# Substitutions in a minibinder against a lipocalin-like protein

The target was a lipocalin-like domain-containing protein from Pseudomonadota.

Target sequence: MDLQTIFKRSVLVTAISACTLSAAARADAAAIDPAFVGTWTLVAADVQHPDGSRGRDYGAAPRGLMMIDAQGHYSVQIYKAERPKFVSGDKARGTPEEYKAAVMGSSTHTGTISVDQAKGALTFHIQNASFPNWEGEQQTRSFELKGGELSYRVVPRPNGDVPISIWRRLN

Starting binder: GGFHLSKELIDELYAGVKRAARITTNPQERRENLQLARILREARALGEDTEIDEADIKSPRLRKGMKAAFQPPY

In silico complex, binder last:
Amino acid sequence: MDLQTIFKRSVLVTAISACTLSAAARADAAAIDPAFVGTWTLVAADVQHPDGSRGRDYGAAPRGLMMIDAQGHYSVQIYKAERPKFVSGDKARGTPEEYKAAVMGSSTHTGTISVDQAKGALTFHIQNASFPNWEGEQQTRSFELKGGELSYRVVPRPNGDVPISIWRRLN
Amino acid sequence: GGFHLSKELIDELYAGVKRAARITTNPQERRENLQLARILREARALGEDTEIDEADIKSPRLRKGMKAAFQPPY
Repeated sequence: MDLQTIFKRSVLVTAISACTLSAAARADAAAIDPAFVGTWTLVAADVQHPDGSRGRDYGAAPRGLMMIDAQGHYSVQIYKAERPKFVSGDKARGTPEEYKAAVMGSSTHTGTISVDQAKGALTFHIQNASFPNWEGEQQTRSFELKGGELSYRVVPRPNGDVPISIWRRLN
Repeated sequence: GGFHLSKELIDELYAGVKRAARITTNPQERRENLQLARILREARALGEDTEIDEADIKSPRLRKGMKAAFQPPY
């Protein structure tokens, strides 16, 4: 009996034991529903007002992309459609108004996402973001997933406004 | 802890919280919103950036909403 035959038998026994333990342990690690996995294009980044009207925080035609992989890594990029270029053409030489518009006209963050289907909630575990104050935050949203559209809502602001993001699956 | 608010944000929240109190049909929400409006009115009277003690906001709903008062990630 050679060394490779001994290794093959040991690997088989270990693999069987690992399969049963891995299935139990991986239930939470693979909890991201495949329905969320993929590439999403932005439909809206709006505010719902208490009187039923809508504000458009990112304008009428914002641009955005969200990617979620099977392990729950995600990237979100949202940009206001109308973002003025710096007159100087130099990123280091903007006016205060130009810097403010560039910052206020974007919402980008990456990290991991988890989904609680029973509560209808998703959570962004933000690792990096365009606005540094978001980094390290857990941002929970109630969601609705219908007909290839994913929408989610921030908790209401004290004035009753509700920020909402709407995404459509891109293929 | 507390909420460090700019003068501009205090003005915006004060107006919005009062408006929400007028619109709501829930008496408990109206009372809670009016209490927060009084806190914001006092902070607004300082005329400068100010810290509001989280403990002074008794409503869990409004404390959560105050945390969302900064621009959230979309």

All structures and binding outcomes here are predictions, with no measurements behind them.

## The helices and the C-terminal tail

Trial 1 was A20P+P72M. Binder Ala20, in helix 1, rested on target Asn159, and binder Pro72, in the tail, lay against target Val154 and Pro163. The pair lowered predicted affinity relative to the starting template. No reliable pose emerged. Proline may have disrupted the helix, or methionine loosened the tail.

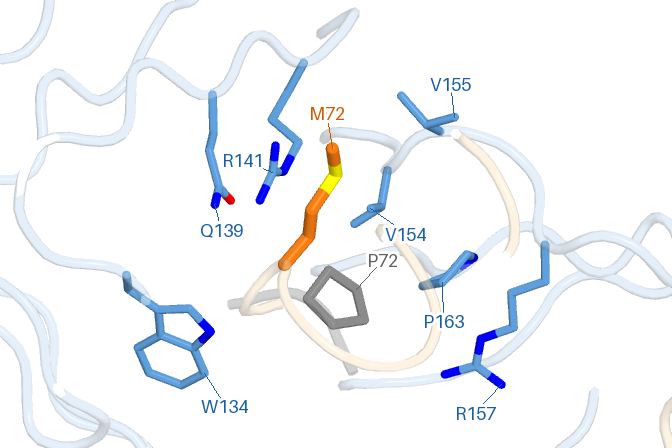
P72M near target Trp134, Val154 and Pro163, with the old side chain gray, the new one orange and target residues blue. These views use one predicted model apiece and draw its polar contacts as dashes; only those that persist from model to model count as bonds in the text.

Trial 2 was I23V+A69L. Binder Ile23, in helix 1, had no persistent target contact, and Ala69, in helix 3, grazed target Pro158. The variant was predicted to bind better and became the template. Val23 also lacked a lasting contact, while Leu69 packed against target Arg157 and Pro158. Leucine's longer nonpolar reach was a plausible cause, though neither substitution was tested alone.

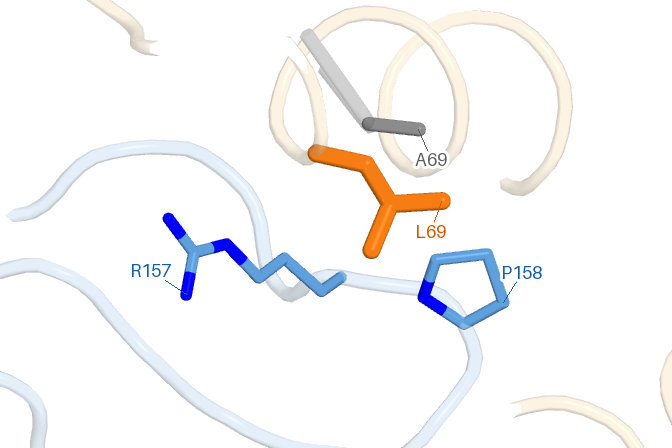
A69L beside target Arg157 and Pro158.

Trial 3 evaluated R19A, in helix 1, where the arginine only brushed target Pro50. This binder was predicted to bind far more weakly than the template. It could not be placed with confidence. So light a contact did not explain the loss, although arginine's charge may have mattered.

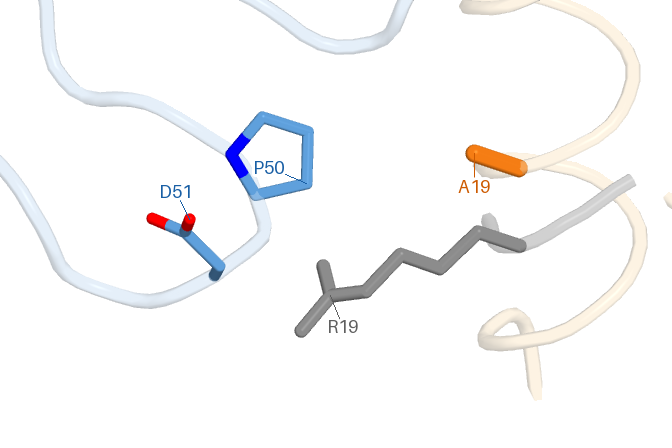
R19A near target Pro50 and Asp51.

Trial 4 was G16P+L36W. Binder Gly16, in helix 1, skimmed target Pro158 and Asn159, while Leu36, in helix 2, packed against that Pro158. Computed target engagement was greatly reduced. The pose was uncertain, and either a helix-breaking proline or an oversized tryptophan could have been responsible.

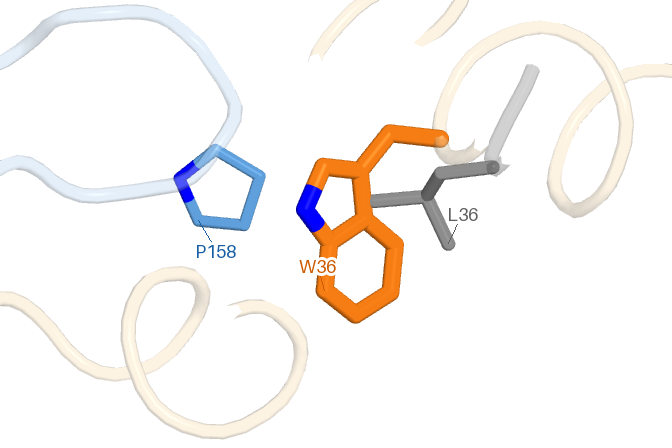
L36W by target Pro158, with the variant laid onto the earlier design's pose.

## The C-terminal residue

Trial 5 was Y74F. Binder Tyr74 sat among target Ala45, Asp46, Asp57, Tyr58, Pro163 and Ile164, hydrogen bonding to Asp57 and the Asp46 backbone. Under Y74F, predicted affinity moved sharply upward, and the variant became the template.

Phe74 gave up those bonds and the Asp57 contact, kept the other packing and reached target Ile78. Its backbone still bonded to target Tyr152 but exchanged Ser107 and His109 for Arg141 and Ser165. Binder Gln71 gained a hydrogen bond to target Glu137 and binder Ala20 packed on target Asn159, while binder Leu36, Ala68 and Pro72 lost contacts. Burying a hydroxyl costs its bonds to water, so a plain ring may have suited this largely nonpolar pocket better and let the tail resettle.

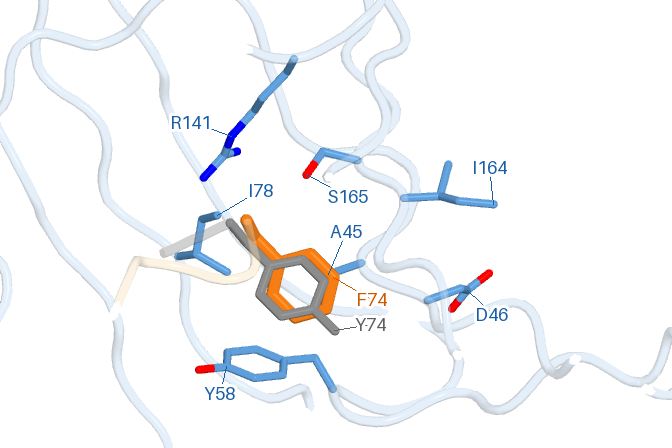
Y74F among target Ala45, Asp46, Tyr58, Ile78, Arg141, Ile164 and Ser165.

## Helices 2 and 3

Trial 6 was K64M+G65I, both in helix 3. Binder Lys64 lightly touched target Val155, and Gly65 skimmed target Pro156, Arg157 and Pro158. Given this pair, the binder was expected to bind much worse. Both new side chains packed against those same partners, but binder Ala20 lost target Asn159, and binder Leu62 and Met66 lost target Pro158. The added bulk may have wedged the helices off this target loop.

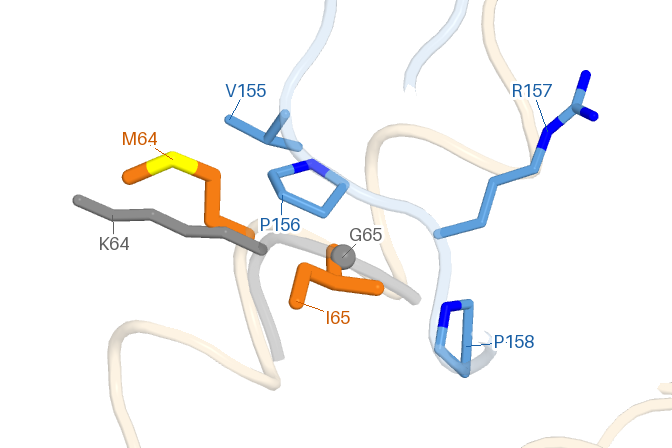
K64M+G65I beside target Val155, Pro156, Arg157 and Pro158.

Trial 7 was L36R, in helix 2, where the leucine now only grazed target Pro158. The substitution appeared to leave predicted affinity far lower. No dependable pose was found. Leu36 may have supported the binder's own core, where a charge would be poorly tolerated.

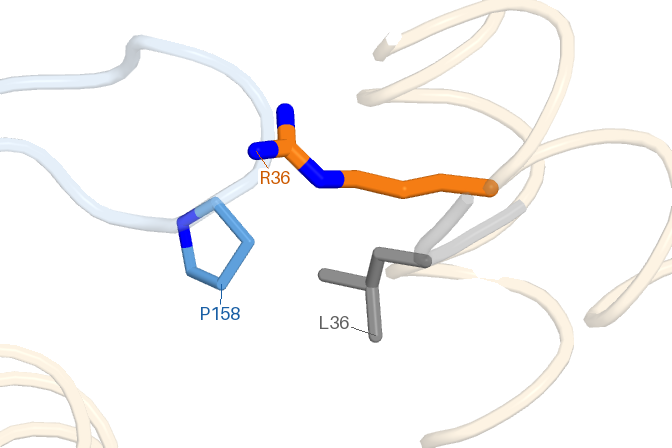
L36R by target Pro158, with the variant laid onto the earlier design's pose.

Trial 8 was N33M+L69T. Binder Asn33, in helix 2, brushed target Pro158, and Leu69 packed against target Arg157 and Pro158. The variant was predicted to bind worse. Met33 remained marginal and Thr69 only grazed leucine's former partners, although binder Leu36 regained its packing on target Pro158. As in trial 2, a short side chain at 69 seemed less suitable, but N33M could have contributed.

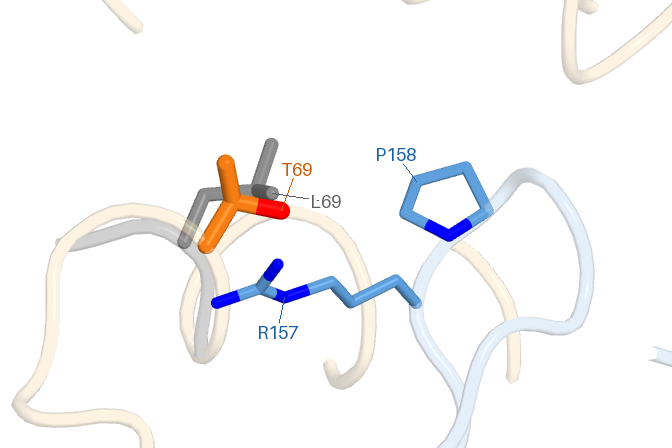
L69T beside target Arg157 and Pro158.

Trial 9 evaluated G65M alone, at the glycine skimming target Pro156 through Pro158. This binder was modelled as binding far more weakly than the template. Met65 packed against that stretch and the backbone of binder Phe70 bonded to target Trp134, but binder Ala20 and Leu62 again lost their contacts. Bulk at 65 apparently displaced more useful packing than it supplied.

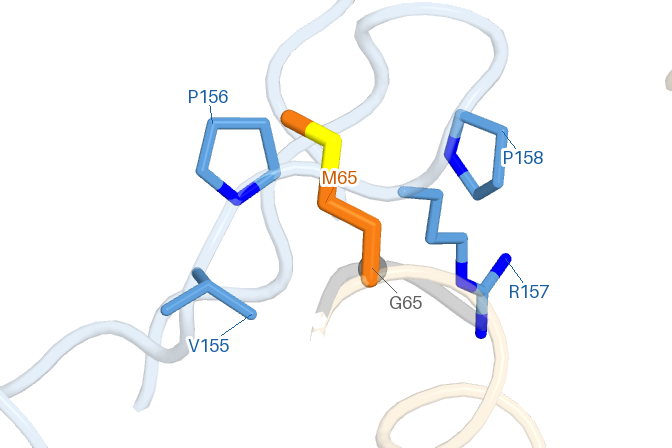
G65M against target Val155, Pro156, Arg157 and Pro158.

Trial 10 was A68M+L69K, in helix 3. Binder Ala68 lightly touched target Val154 and Val155, while Leu69 covered target Arg157 and Pro158. Predicted engagement was heavily reduced. The variant had no trustworthy pose. Lysine may have been repelled by target Arg157, or methionine may have lacked room.

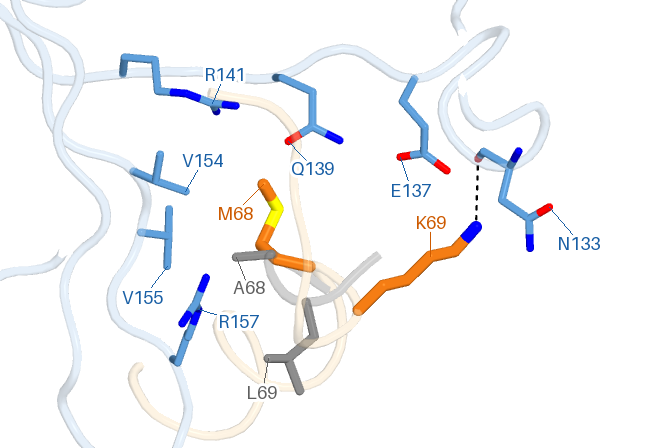
A68M+L69K near target Val154, Val155 and Arg157.

## Helix 1

Trial 11 was L13A+G16P. Binder Leu13 packed against target Pro158, and Gly16 grazed target Asn159. Under this pair, computed affinity moved steeply downward. Ala13 kept no stable contact, while Pro16 pressed on target Asn159. Binder Leu36 packed on target Pro158, and binder Asn33 bonded to that proline's backbone. Lost leucine packing or a distorted helix could have outweighed these gains. G16P was shared with trial 4 but was not isolated in either.

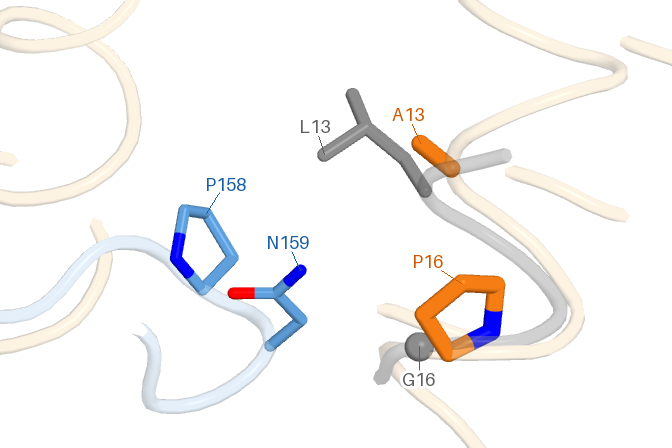
L13A+G16P beside target Pro158 and Asn159.

Trial 12 was A20L, at the alanine resting on target Asn159. Given leucine, the binder was expected to bind better, and this variant became the template. Leu20 kept that contact and extended to target Pro50 and Gly160, though binder Leu62 lost target Pro158. Leucine probably filled space between the two target loops while suiting the helix, which the proline of trial 1 would not have done.

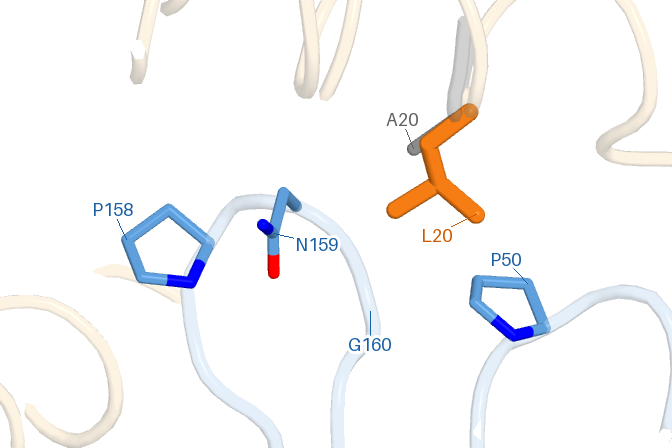
A20L among target Pro50, Pro158, Asn159 and Gly160.

Trial 13 was V17L, where the valine packed against target Pro158. The substitution left predicted affinity lower. Leu17 only brushed target Pro158 and Asn159, although binder Leu62 recovered its contact with that proline. The compact valine seemed to fit the ring more closely than the longer leucine.

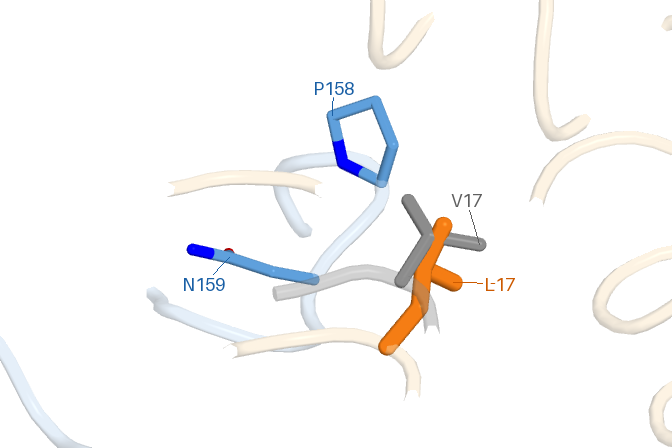
V17L beside target Pro158 and Asn159.

## Helix 3

Trial 14 was G65S, at the glycine lying close to target Pro156, Arg157 and Pro158. The variant was predicted to bind about equally, so the template stayed. Ser65 hydrogen bonded to the backbone of target Pro156 and packed against Arg157 and Pro158. Serine was apparently small enough to fit where isoleucine and methionine were not, but its bond brought no net gain.

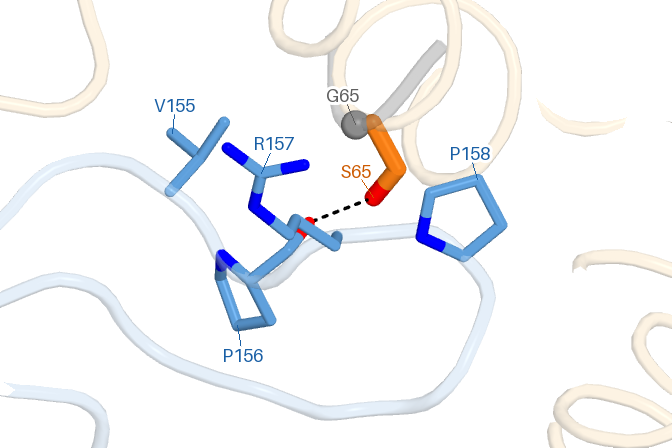
G65S beside target Val155, Pro156, Arg157 and Pro158.

Trial 15 evaluated M66L, where the methionine packed against target Pro158. This binder was computed to bind about as strongly as the template, which was retained. Leu66 made the same contact, suggesting that either medium-sized nonpolar side chain would serve.

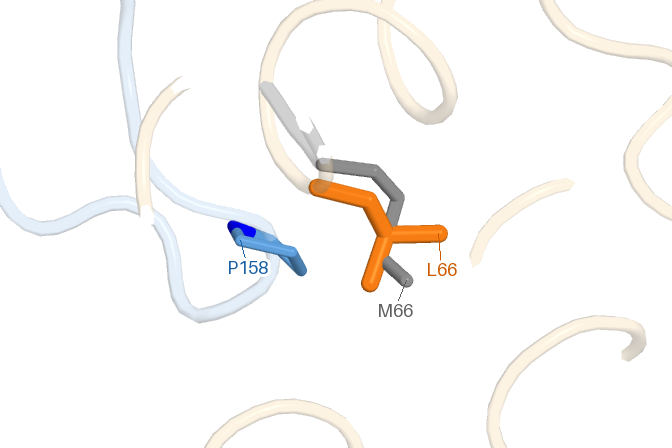
M66L against target Pro158.

Trial 16 was A68P, at the alanine grazing target Val154 and Val155. Predicted engagement was reduced. Pro68 packed against target Val154 and binder Leu62 against target Pro158, but binder Leu13 lost that proline and binder Leu20 lost target Gly160. Proline, lacking a backbone NH, may have bent helix 3 and shifted helix 1.

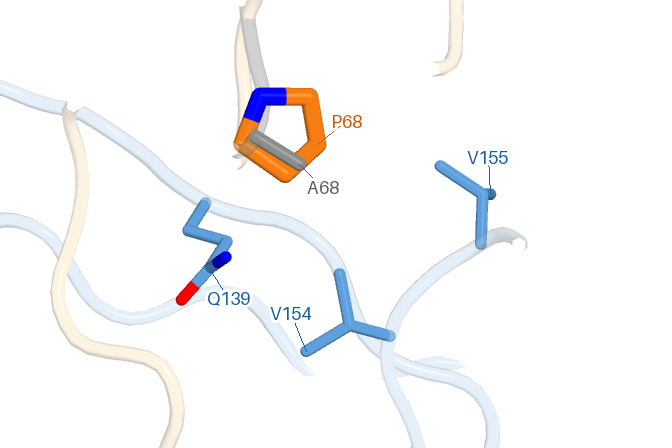
A68P near target Gln139, Val154 and Val155.

## What the target wants from a binder

The best design carried A20L+I23V+A69L+Y74F. It was predicted to bind far better than the starting binder, with a confidently modelled interface.

Final binder: GGFHLSKELIDELYAGVKRLARVTTNPQERRENLQLARILREARALGEDTEIDEADIKSPRLRKGMKALFQPPF

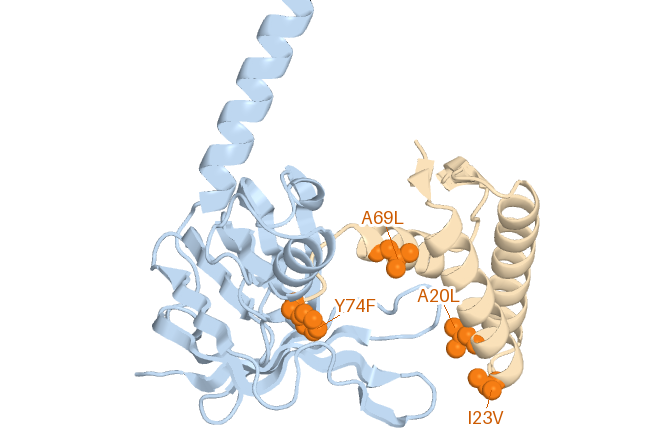
The whole final complex, with the target pale blue, the binder pale orange and side chains that differ from the start as orange spheres.

The predictions favored two areas of contact. One was a nonpolar cover over the target's Pro158 loop, formed by binder Leu13, Val17, Met66 and Leu69, with Leu20 bridging from target Asn159 and Gly160 to Pro50. Fit mattered: valine was preferred to leucine at 17 and leucine to alanine at 20, while methionine and leucine both served at 66.

The other was the binder's tail. Gln71 hydrogen bonded to target Glu137 and the Gln138 backbone, Pro72 and Pro73 lay against target Trp134, and Phe74 occupied the pocket lined by target Ala45, Tyr58, Ile78, Pro163 and Ile164. There, an aromatic ring without a hydroxyl was strongly favored.

The predictions also favored keeping binder Arg19 and Leu36, despite their light contacts, and glycine or serine at 65. They argued against bulk at 65, arginine at 36 and proline at 68. Judging only from paired substitutions, they also disfavored other helical prolines and threonine or lysine at 69.